# A helical minibinder against a bacterial tRNA-specific adenosine deaminase

A glutamate sits on a short loop between two strands of a bacterial tRNA-specific adenosine deaminase, offering a negative charge right beside a hydrophobic leucine. A nearby helix and a histidine-bearing loop complete the site, which faces a helical binder of 65 residues. All structures and outcomes described here are computed, and none is a laboratory measurement.

Target sequence: MTDSGDALPCSDVDASFMREAIAEARLAEAKGEVPVGCVIVLEGAIVGRGHNLRETMQDPTAHAEMIALRQAASTIGSWRLEHAIAYVTLEPCPMCAGALVNARVARVVYGADDPKAGATTTLYTIGSDPRLNHRFVLVPQVLGGECGALLTDFFGRIRAARRAARAGITPDVPPPPAKPRRDQEPEGG

Starting binder: MTPKEKFEEVARLVEEAAKDPKVDKETIDRIVFLMRAYRAAGGDEEKIAPLAKALLGVYERIRRQ

Here is the predicted structure of the unmutated complex.
């Protein structure tokens, strides 16, 4: 919502920090990870950053939000991240939404909805459920088109590479930076 | 200026500004929160740099009141 006064509109500030989360998502992409990024902000300063590292770390909990939350807690010296705002490029899953509640985060701003696993709006209302002992303000769809395109482009490249491998055609375009499992499957074949 | 020097400079400004009775309890609580975080950082400049930036944000908000 824009402010008619001298202050920056809320959407412009939120967009600025979402672009920082997008930059984290691109770091994940460069590593062959699903391109999800997150920053944790306190009083206009980023106190934690993270991006998806599930494959890199072989850790099912190594989501962007989890990494960013751990860094923010380390920076602040407390598990309580009261007053902090989390910016994440994809709607948090049930694990991450619960972690954001546990961290007492004040606001969660996300980019794209997650139809498969989104837990703040899509599948559940974690963070808004009055039965929990903490609630955060939820702001959906900040730069949602751009955030969604990161995922669509990433999975599109993976699907194209898989189709080429099944057809016996090696793609001209190098695979994403990840394990070259498709090259090994034709050898087995 | 090092992140520690920056935090301490802003802290002096914030302490003086916070004497204004118009500064609300929420702002005082935020200052206390950041001061505790600074102490917990134990001189780690990577941690202190974002904390100094956050405290400057609080200071700027006080000035605009």
């Amino acid at each position: 919502m824009t402010d008619s006064g001298d202050a920056l509109p809320c959407s412009d500030v939120d967009a600025s920090f979402m672009r920082e989360a997008i930059a984290e998502a691109r770091l994940a992409e460069a590593k062959g990870e699903v391109p999800v990024g997150c920053v944790i902000v306190l009083e206009g300063a980023i106190v934690g950053r993270g991006h998806n590292l599930r494959e890199t770390m072989q850790d099912p909990t190594a989501h962007a939000e989890m990494i960013a939350l751990r860094q923010a807690a380390s920076t602040i010296g407390s598990w309580r991240l009261e007053h902090a705002i989390a910016y994440v490029t994809l709607e948090p899953c049930p694990m991450c939404a619960g972690a954001l509640v546990n961290a007492r985060v004040a606001r969660v701003v996300y980019g794209a909805d997650d139809p498969k696993a989104g837990a703040t709006t899509t599948l559940y209302t974690i963070g808004s459920d009055p039965r929990l002992n903490h609630r955060f303000v939820l702001v959906p769809q900040v730069l949602g088109g751009e955030c969604g395109a990161l995922l669509t482009d990433f999975f599109g490249r993976i699907r194209a590479a898989r189709r080429a491998a099944r057809a016996g055609i090696t793609p001209d375009v190098p695979p994403p930076p990840a394990k070259p499992r498709r090259d090994q499957e034709p050898e087995g074949g | 200026m090092t992140p520690k020097e920056k935090f301490e400079e802003v802290a002096r400004l914030v302490e003086e500004a916070a004497k204004d009775p118009k500064v609300d309890k929420e702002t005082i609580d935020r200052i206390v929160f950041l001061m505790r975080a600074y102490r917990a950082a134990g001189g780690d400049e990577e941690k202190i740099a974002p904390l100094a930036k956050a405290l400057l944000g609080v200071y700027e908000r006080i000035r605009r009141q």

The glutamate is target E43, and it forms salt bridges with binder R30 and R61. The binder's second helix also meets target L42, I76 and H83, while its third runs past target L42, A45, V47, S74 and T75. Each variant carries a substitution in the binder and is compared with the parent sequence, the best design up to that point.

## A54L

Binder A54, in the third helix, rests its methyl group against target L42. Replacing it with leucine brings a large predicted loss. The variant has no reliably modelled position on the target. Leucine suits L42 chemically, so the likely difficulty is space: a helix lying this close may have no room for a longer side chain.

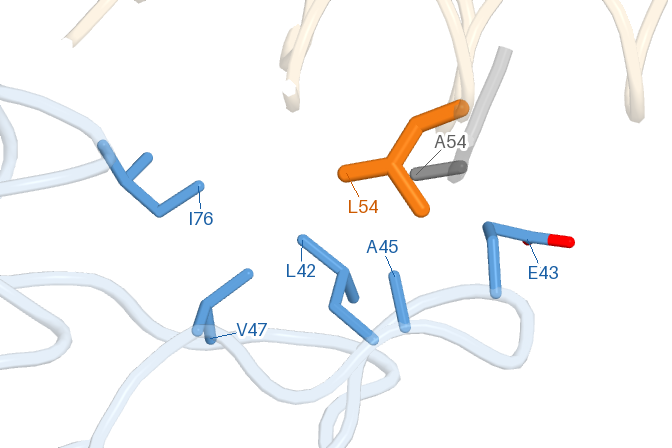
A54L near target L42, E43, A45, V47 and I76, with the old side chain gray, the new one orange and target residues blue. These views use one predicted model apiece and draw its polar contacts as dashes; the discussion ignores those that don't recur across predictions.

## A37I

In the second helix, binder A37 makes a nonpolar contact with target I76. With isoleucine here, predicted affinity decreases sharply, and no dependable complex emerges. Isoleucine branches directly beside the backbone, and that bulk may hold the helix away from the target.

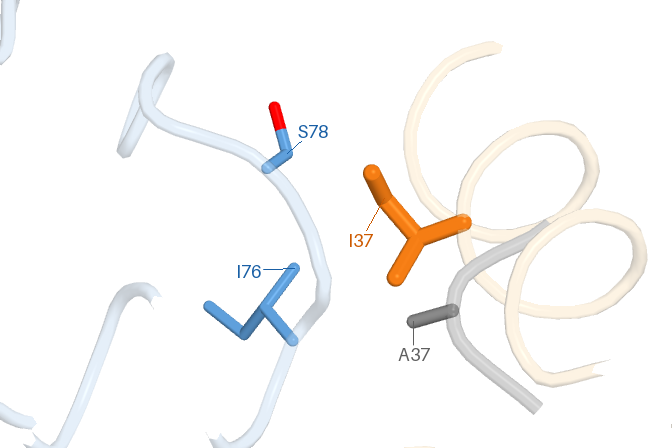
A37I beside target I76 and S78.

## A37Y

Tyrosine now replaces the same alanine, the binder's contact with target I76. The substitution is predicted to diminish binding greatly, and the binder's placement is again uncertain. Tyrosine lacks isoleucine's early branch but is larger still, which points to size as the shared problem.

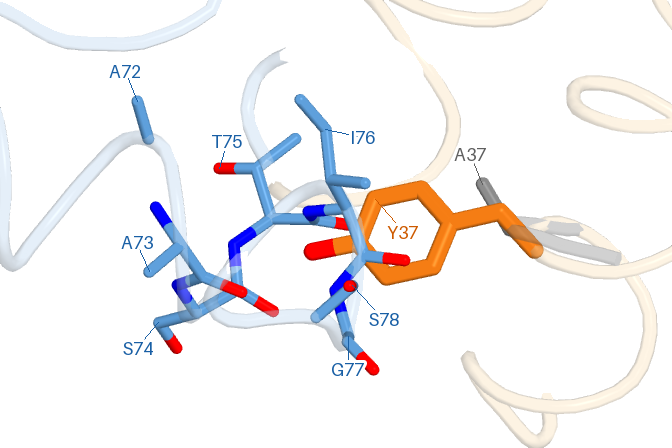
A37Y overlaid on the parent's pose, with target residues A72 through S78.

## E15K

Binder E15 lies in the first helix and has no lasting contact with the target. Reversing its charge leaves predicted affinity about the same. The lysine also stays clear of the target, so the charge at this position probably matters little to recognition.

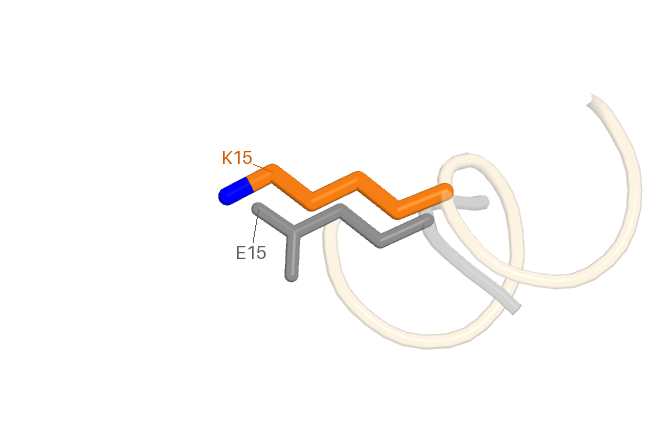
E15K, with no target residue near enough to draw.

## A37V

Valine adds two carbons to binder A37, which lies against target I76. The result is a large predicted loss, with no well-defined binding arrangement. Even this modest enlargement seems too much for the space, although valine's weaker preference for helices could also contribute.

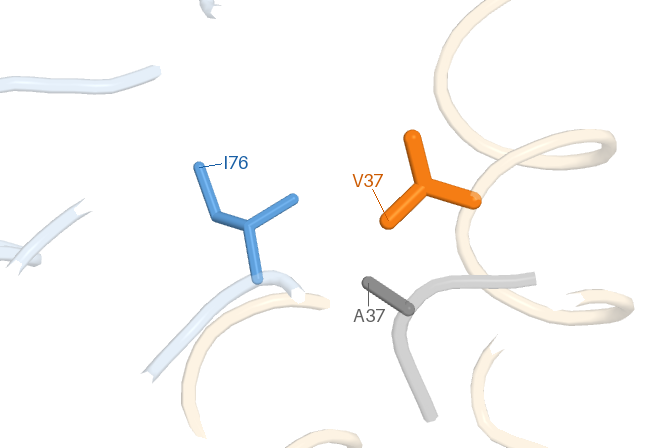
A37V beside target I76.

## A54E

This variant puts an acidic side chain in place of binder A54, the neighbor of target L42. Predicted affinity falls steeply, and the model cannot place the binder with confidence. A carboxylate is a poor partner for leucine and may be repelled by target E43. Since A54L fares badly without any charge, however, crowding is the simplest explanation for both.

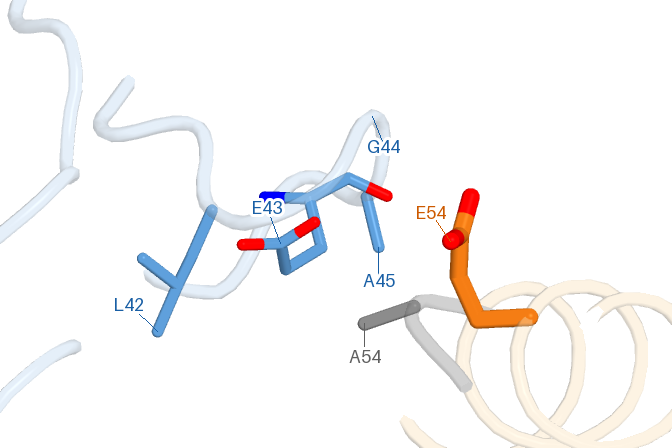
A54E with target L42, E43, G44 and A45.

## L34I

Binder L34, in the second helix, only grazes target L42. Exchanging it for its isomer isoleucine gives a predicted gain, and this variant becomes the parent sequence.

I34 lightly brushes target L42 and E43, while its binder neighbor F33 picks up a contact with target L81. Because the substituted residue itself touches so little, the benefit may be indirect, with the altered branching letting the adjacent aromatic ring settle more fully into the site.

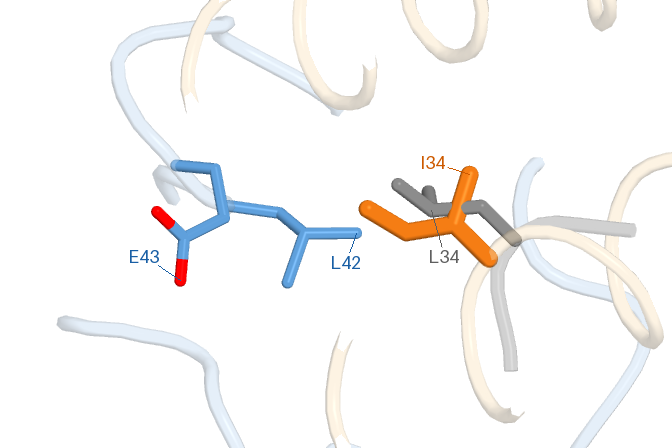
L34I near target L42 and E43.

## L51H

In the new parent, binder L51 of the third helix makes only slight contact with target T75. Histidine at this position is predicted to weaken binding severely, leaving no trustworthy model of the complex. So faint an original contact does not explain the size of the loss. The leucine may help hold the binder's helices together, a job that a polar ring would do less well.

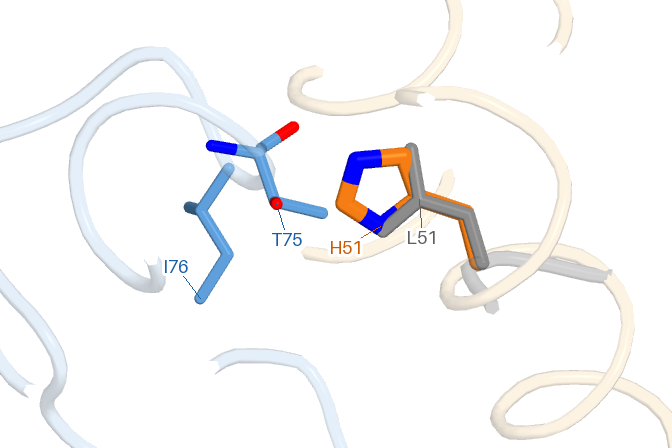
L51H overlaid on the parent's pose, near target T75 and I76.

## K25R

Binder K25, early in the second helix, has no persistent partner on the target. The change to arginine is essentially neutral for predicted binding. Arginine keeps the positive charge and finds no steady partner either, as expected of a conservative change away from the interface.

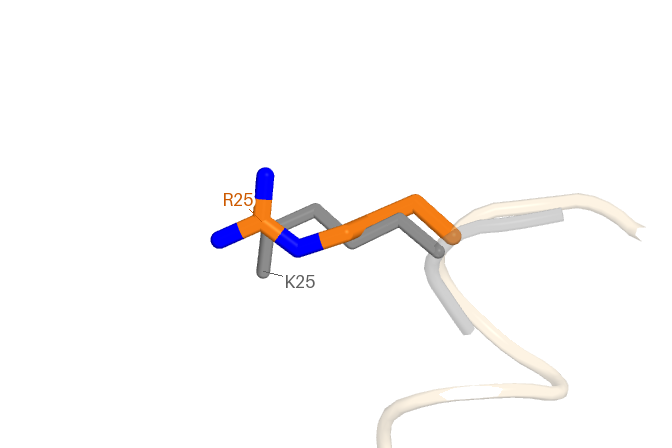
K25R, with no target residue within drawing range.

## R30D

Binder R30 lies against target E43 and H83 and forms a salt bridge with the glutamate. Aspartate in its place produces a large predicted loss, and no convincing bound arrangement remains. The substitution shortens the side chain and turns an attraction to E43 into a probable repulsion. Either effect could be costly, and this variant does not separate them.

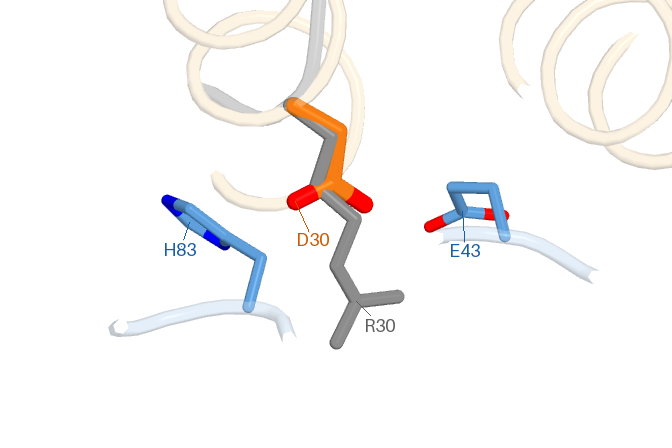
R30D facing target E43 and H83.

## D29E

Binder D29 sits at the edge of the interface, just skimming target H83. Lengthening it to glutamate makes no appreciable difference to predicted affinity. The contact with H83 remains marginal, so the extra methylene apparently brings nothing useful within reach.

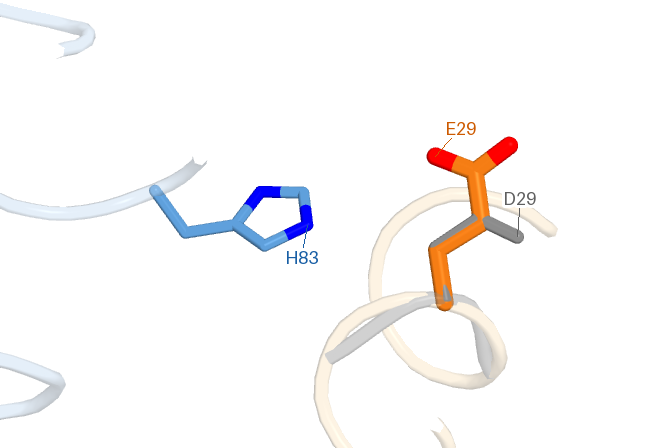
D29E near target H83, with the parent binder overlaid on the variant's pose.

## K53Y

In the third helix, binder K53 leans against target A45. Predicted affinity decreases when tyrosine takes its place. The new side chain makes only glancing contact with target E43 and A45. A rigid ring probably follows this part of the surface less closely than lysine's flexible chain does.

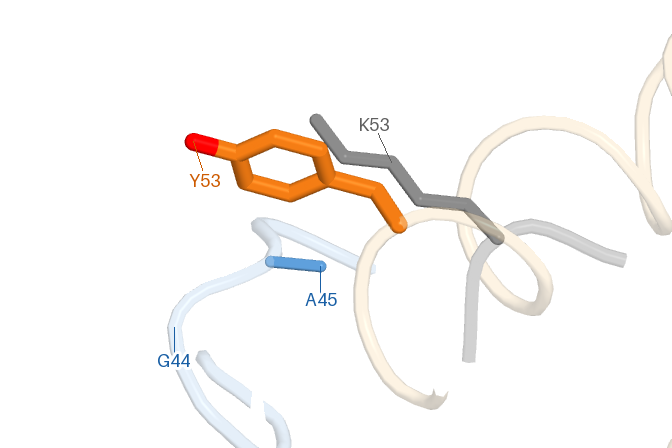
K53Y beside target G44 and A45.

## G57N

Binder G57, one helical turn farther along, has no side chain and scarcely reaches target E43. Asparagine here is predicted to boost binding, and the substitution joins L34I in the parent sequence.

N57 forms a hydrogen bond to the backbone of target E43. Loops often leave backbone groups available for pairing, and a short, neutral amide can meet one without adding negative charge near the glutamate. Replacing glycine may also steady the helix.

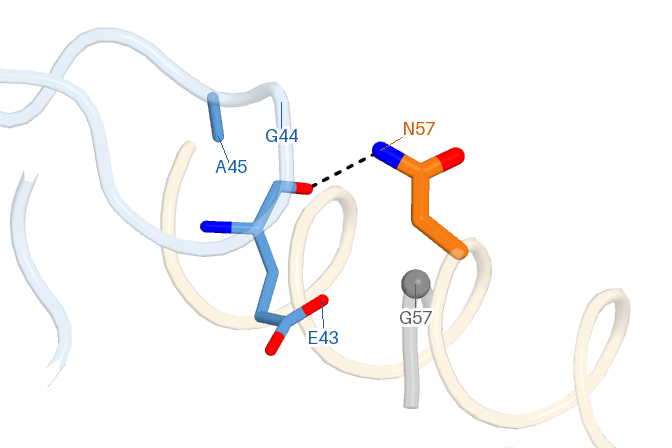
G57N next to target E43, G44 and A45.

## A37L

Leucine, which favors helices and branches farther from the backbone than valine, replaces binder A37 against target I76. The predicted loss is large.

L37 still touches I76, and binder A54 gains a contact with target E43. However, binder R30 loses its hydrogen bond to target H83, and binder K47 loses both its contact with target S74 and its hydrogen bond to that residue's backbone. The added bulk appears to shift the binder at the expense of polar contacts elsewhere. Limited space would account for all the substitutions tried at this position.

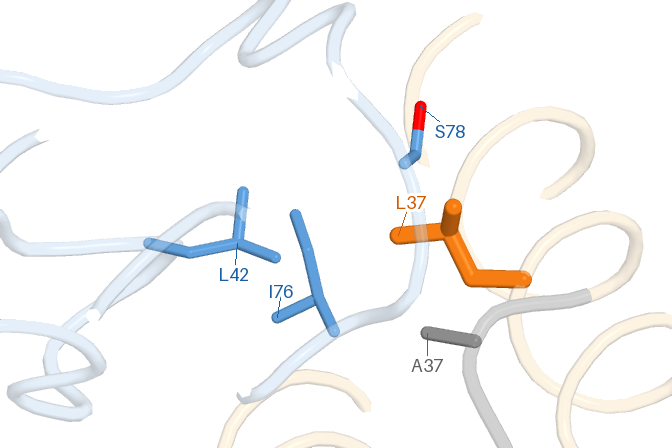
A37L with target L42, I76 and S78.

## K53L

This variant swaps binder K53, which rests on target A45, for an uncharged leucine. Predicted affinity is roughly unchanged, and the parent keeps its lysine. L53 preserves the contact with A45. Taken with K53Y, this suggests that an aliphatic surface matters more here than a positive charge.

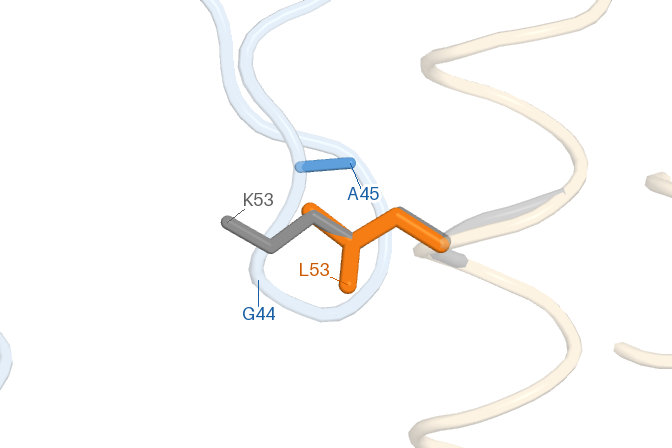
K53L beside target G44 and A45.

## N57E

Binder N57 is hydrogen-bonded to the backbone of target E43. On substituting glutamate, predicted affinity drops substantially. E57 touches E43 but makes no such bond, and binder R30 also loses its hydrogen bond to target H83. Glutamate cannot donate a hydrogen bond as the amide can, and it brings like charges together, which probably disturbs the surrounding interface.

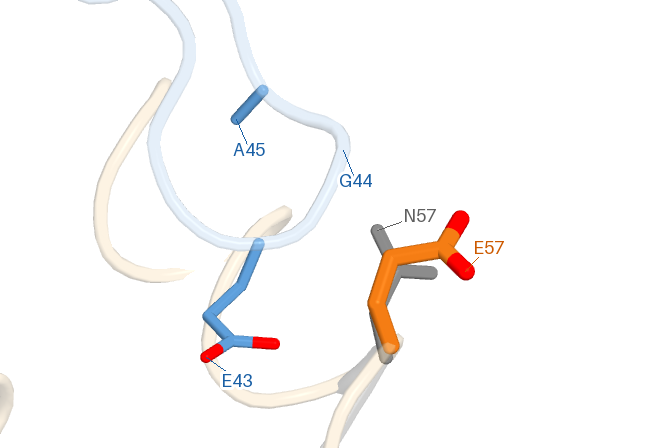
N57E next to target E43, G44 and A45.

## R30Y

Binder R30 pairs with the charge of target E43 and, in the current parent, hydrogen-bonds to target H83. Tyrosine is predicted to diminish binding markedly. Y30 still lies against both residues, but the salt bridge and hydrogen bond disappear, as does the contact between binder A54 and target L42. Together with R30D, this suggests that the position needs arginine's charge and hydrogen bonding, and that filling the space is not enough.

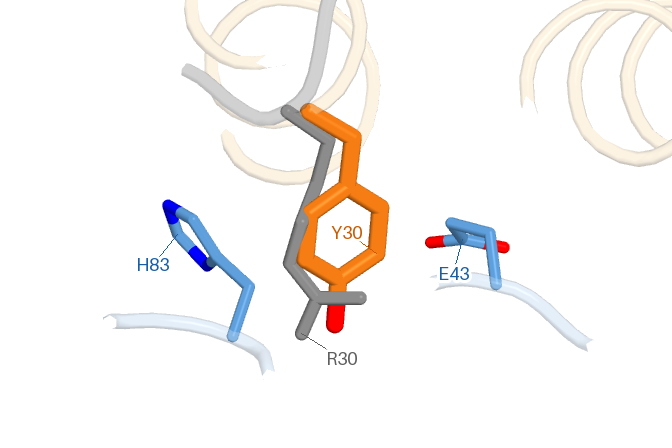
R30Y facing target E43 and H83.

## F33W

Binder F33 nestles among target L42, I76, L81, E82 and H83. Enlarging the ring to tryptophan leads to a large predicted loss.

W33 reaches target R80 but leaves E82, and the third helix changes its contacts. Binder P50 and L51 engage target V47 and T75, respectively, binder K47 trades its hydrogen bond to the backbone of target S74 for another to the same residue, and binder A54 parts from target L42. The indole probably pushes the binder into a poorer overall fit, for which the new contacts do not compensate.

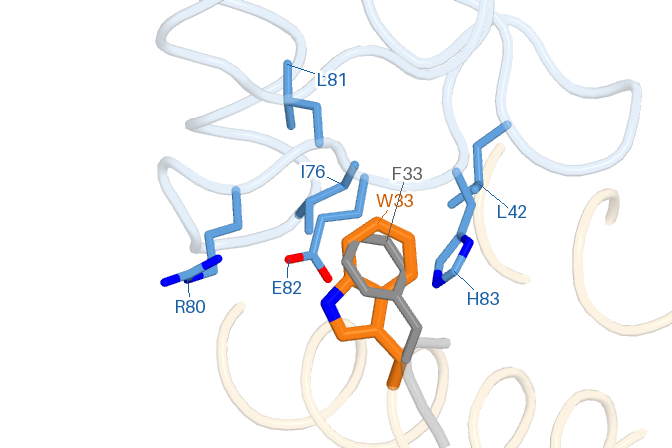
F33W among target L42, I76, R80, L81, E82 and H83.

## The final design: L34I+G57N

The best design overall carries L34I+G57N. It shows a large predicted gain over the starting binder, and its interface is modelled with confidence.

Final binder: MTPKEKFEEVARLVEEAAKDPKVDKETIDRIVFIMRAYRAAGGDEEKIAPLAKALLNVYERIRRQ

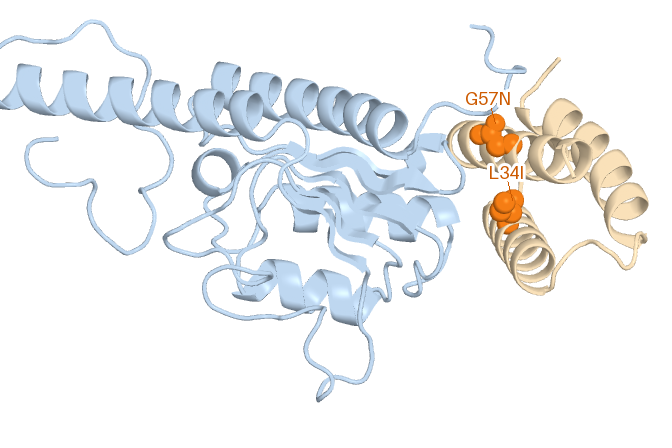
The whole final complex, with the target pale blue, the binder pale orange and the side chains changed from the start as orange spheres.

## What the target wants

Around target E43, the predictions favor positive charge and neutral hydrogen bonding. Arginine at binder position 30 engages both E43 and target H83, and asparagine at 57 reaches the E43 backbone. Acids at either position are disfavored, as is tyrosine at 30. Binder R61 and V58 also contact E43, and binder K47 bonds to the backbone of target S74, though these residues are untested by substitution.

Against the nonpolar surface of target L42, I76 and L81, the predictions favor exact fit over added bulk: phenylalanine rather than tryptophan at binder position 33, isoleucine at 34, and alanine at 37 and 54, where every larger replacement tried brings a large predicted loss. Leucine is preferred to histidine at 51, and position 53 accepts lysine or leucine more readily than tyrosine. The changes tried at the outlying positions 15, 25 and 29 make little predicted difference.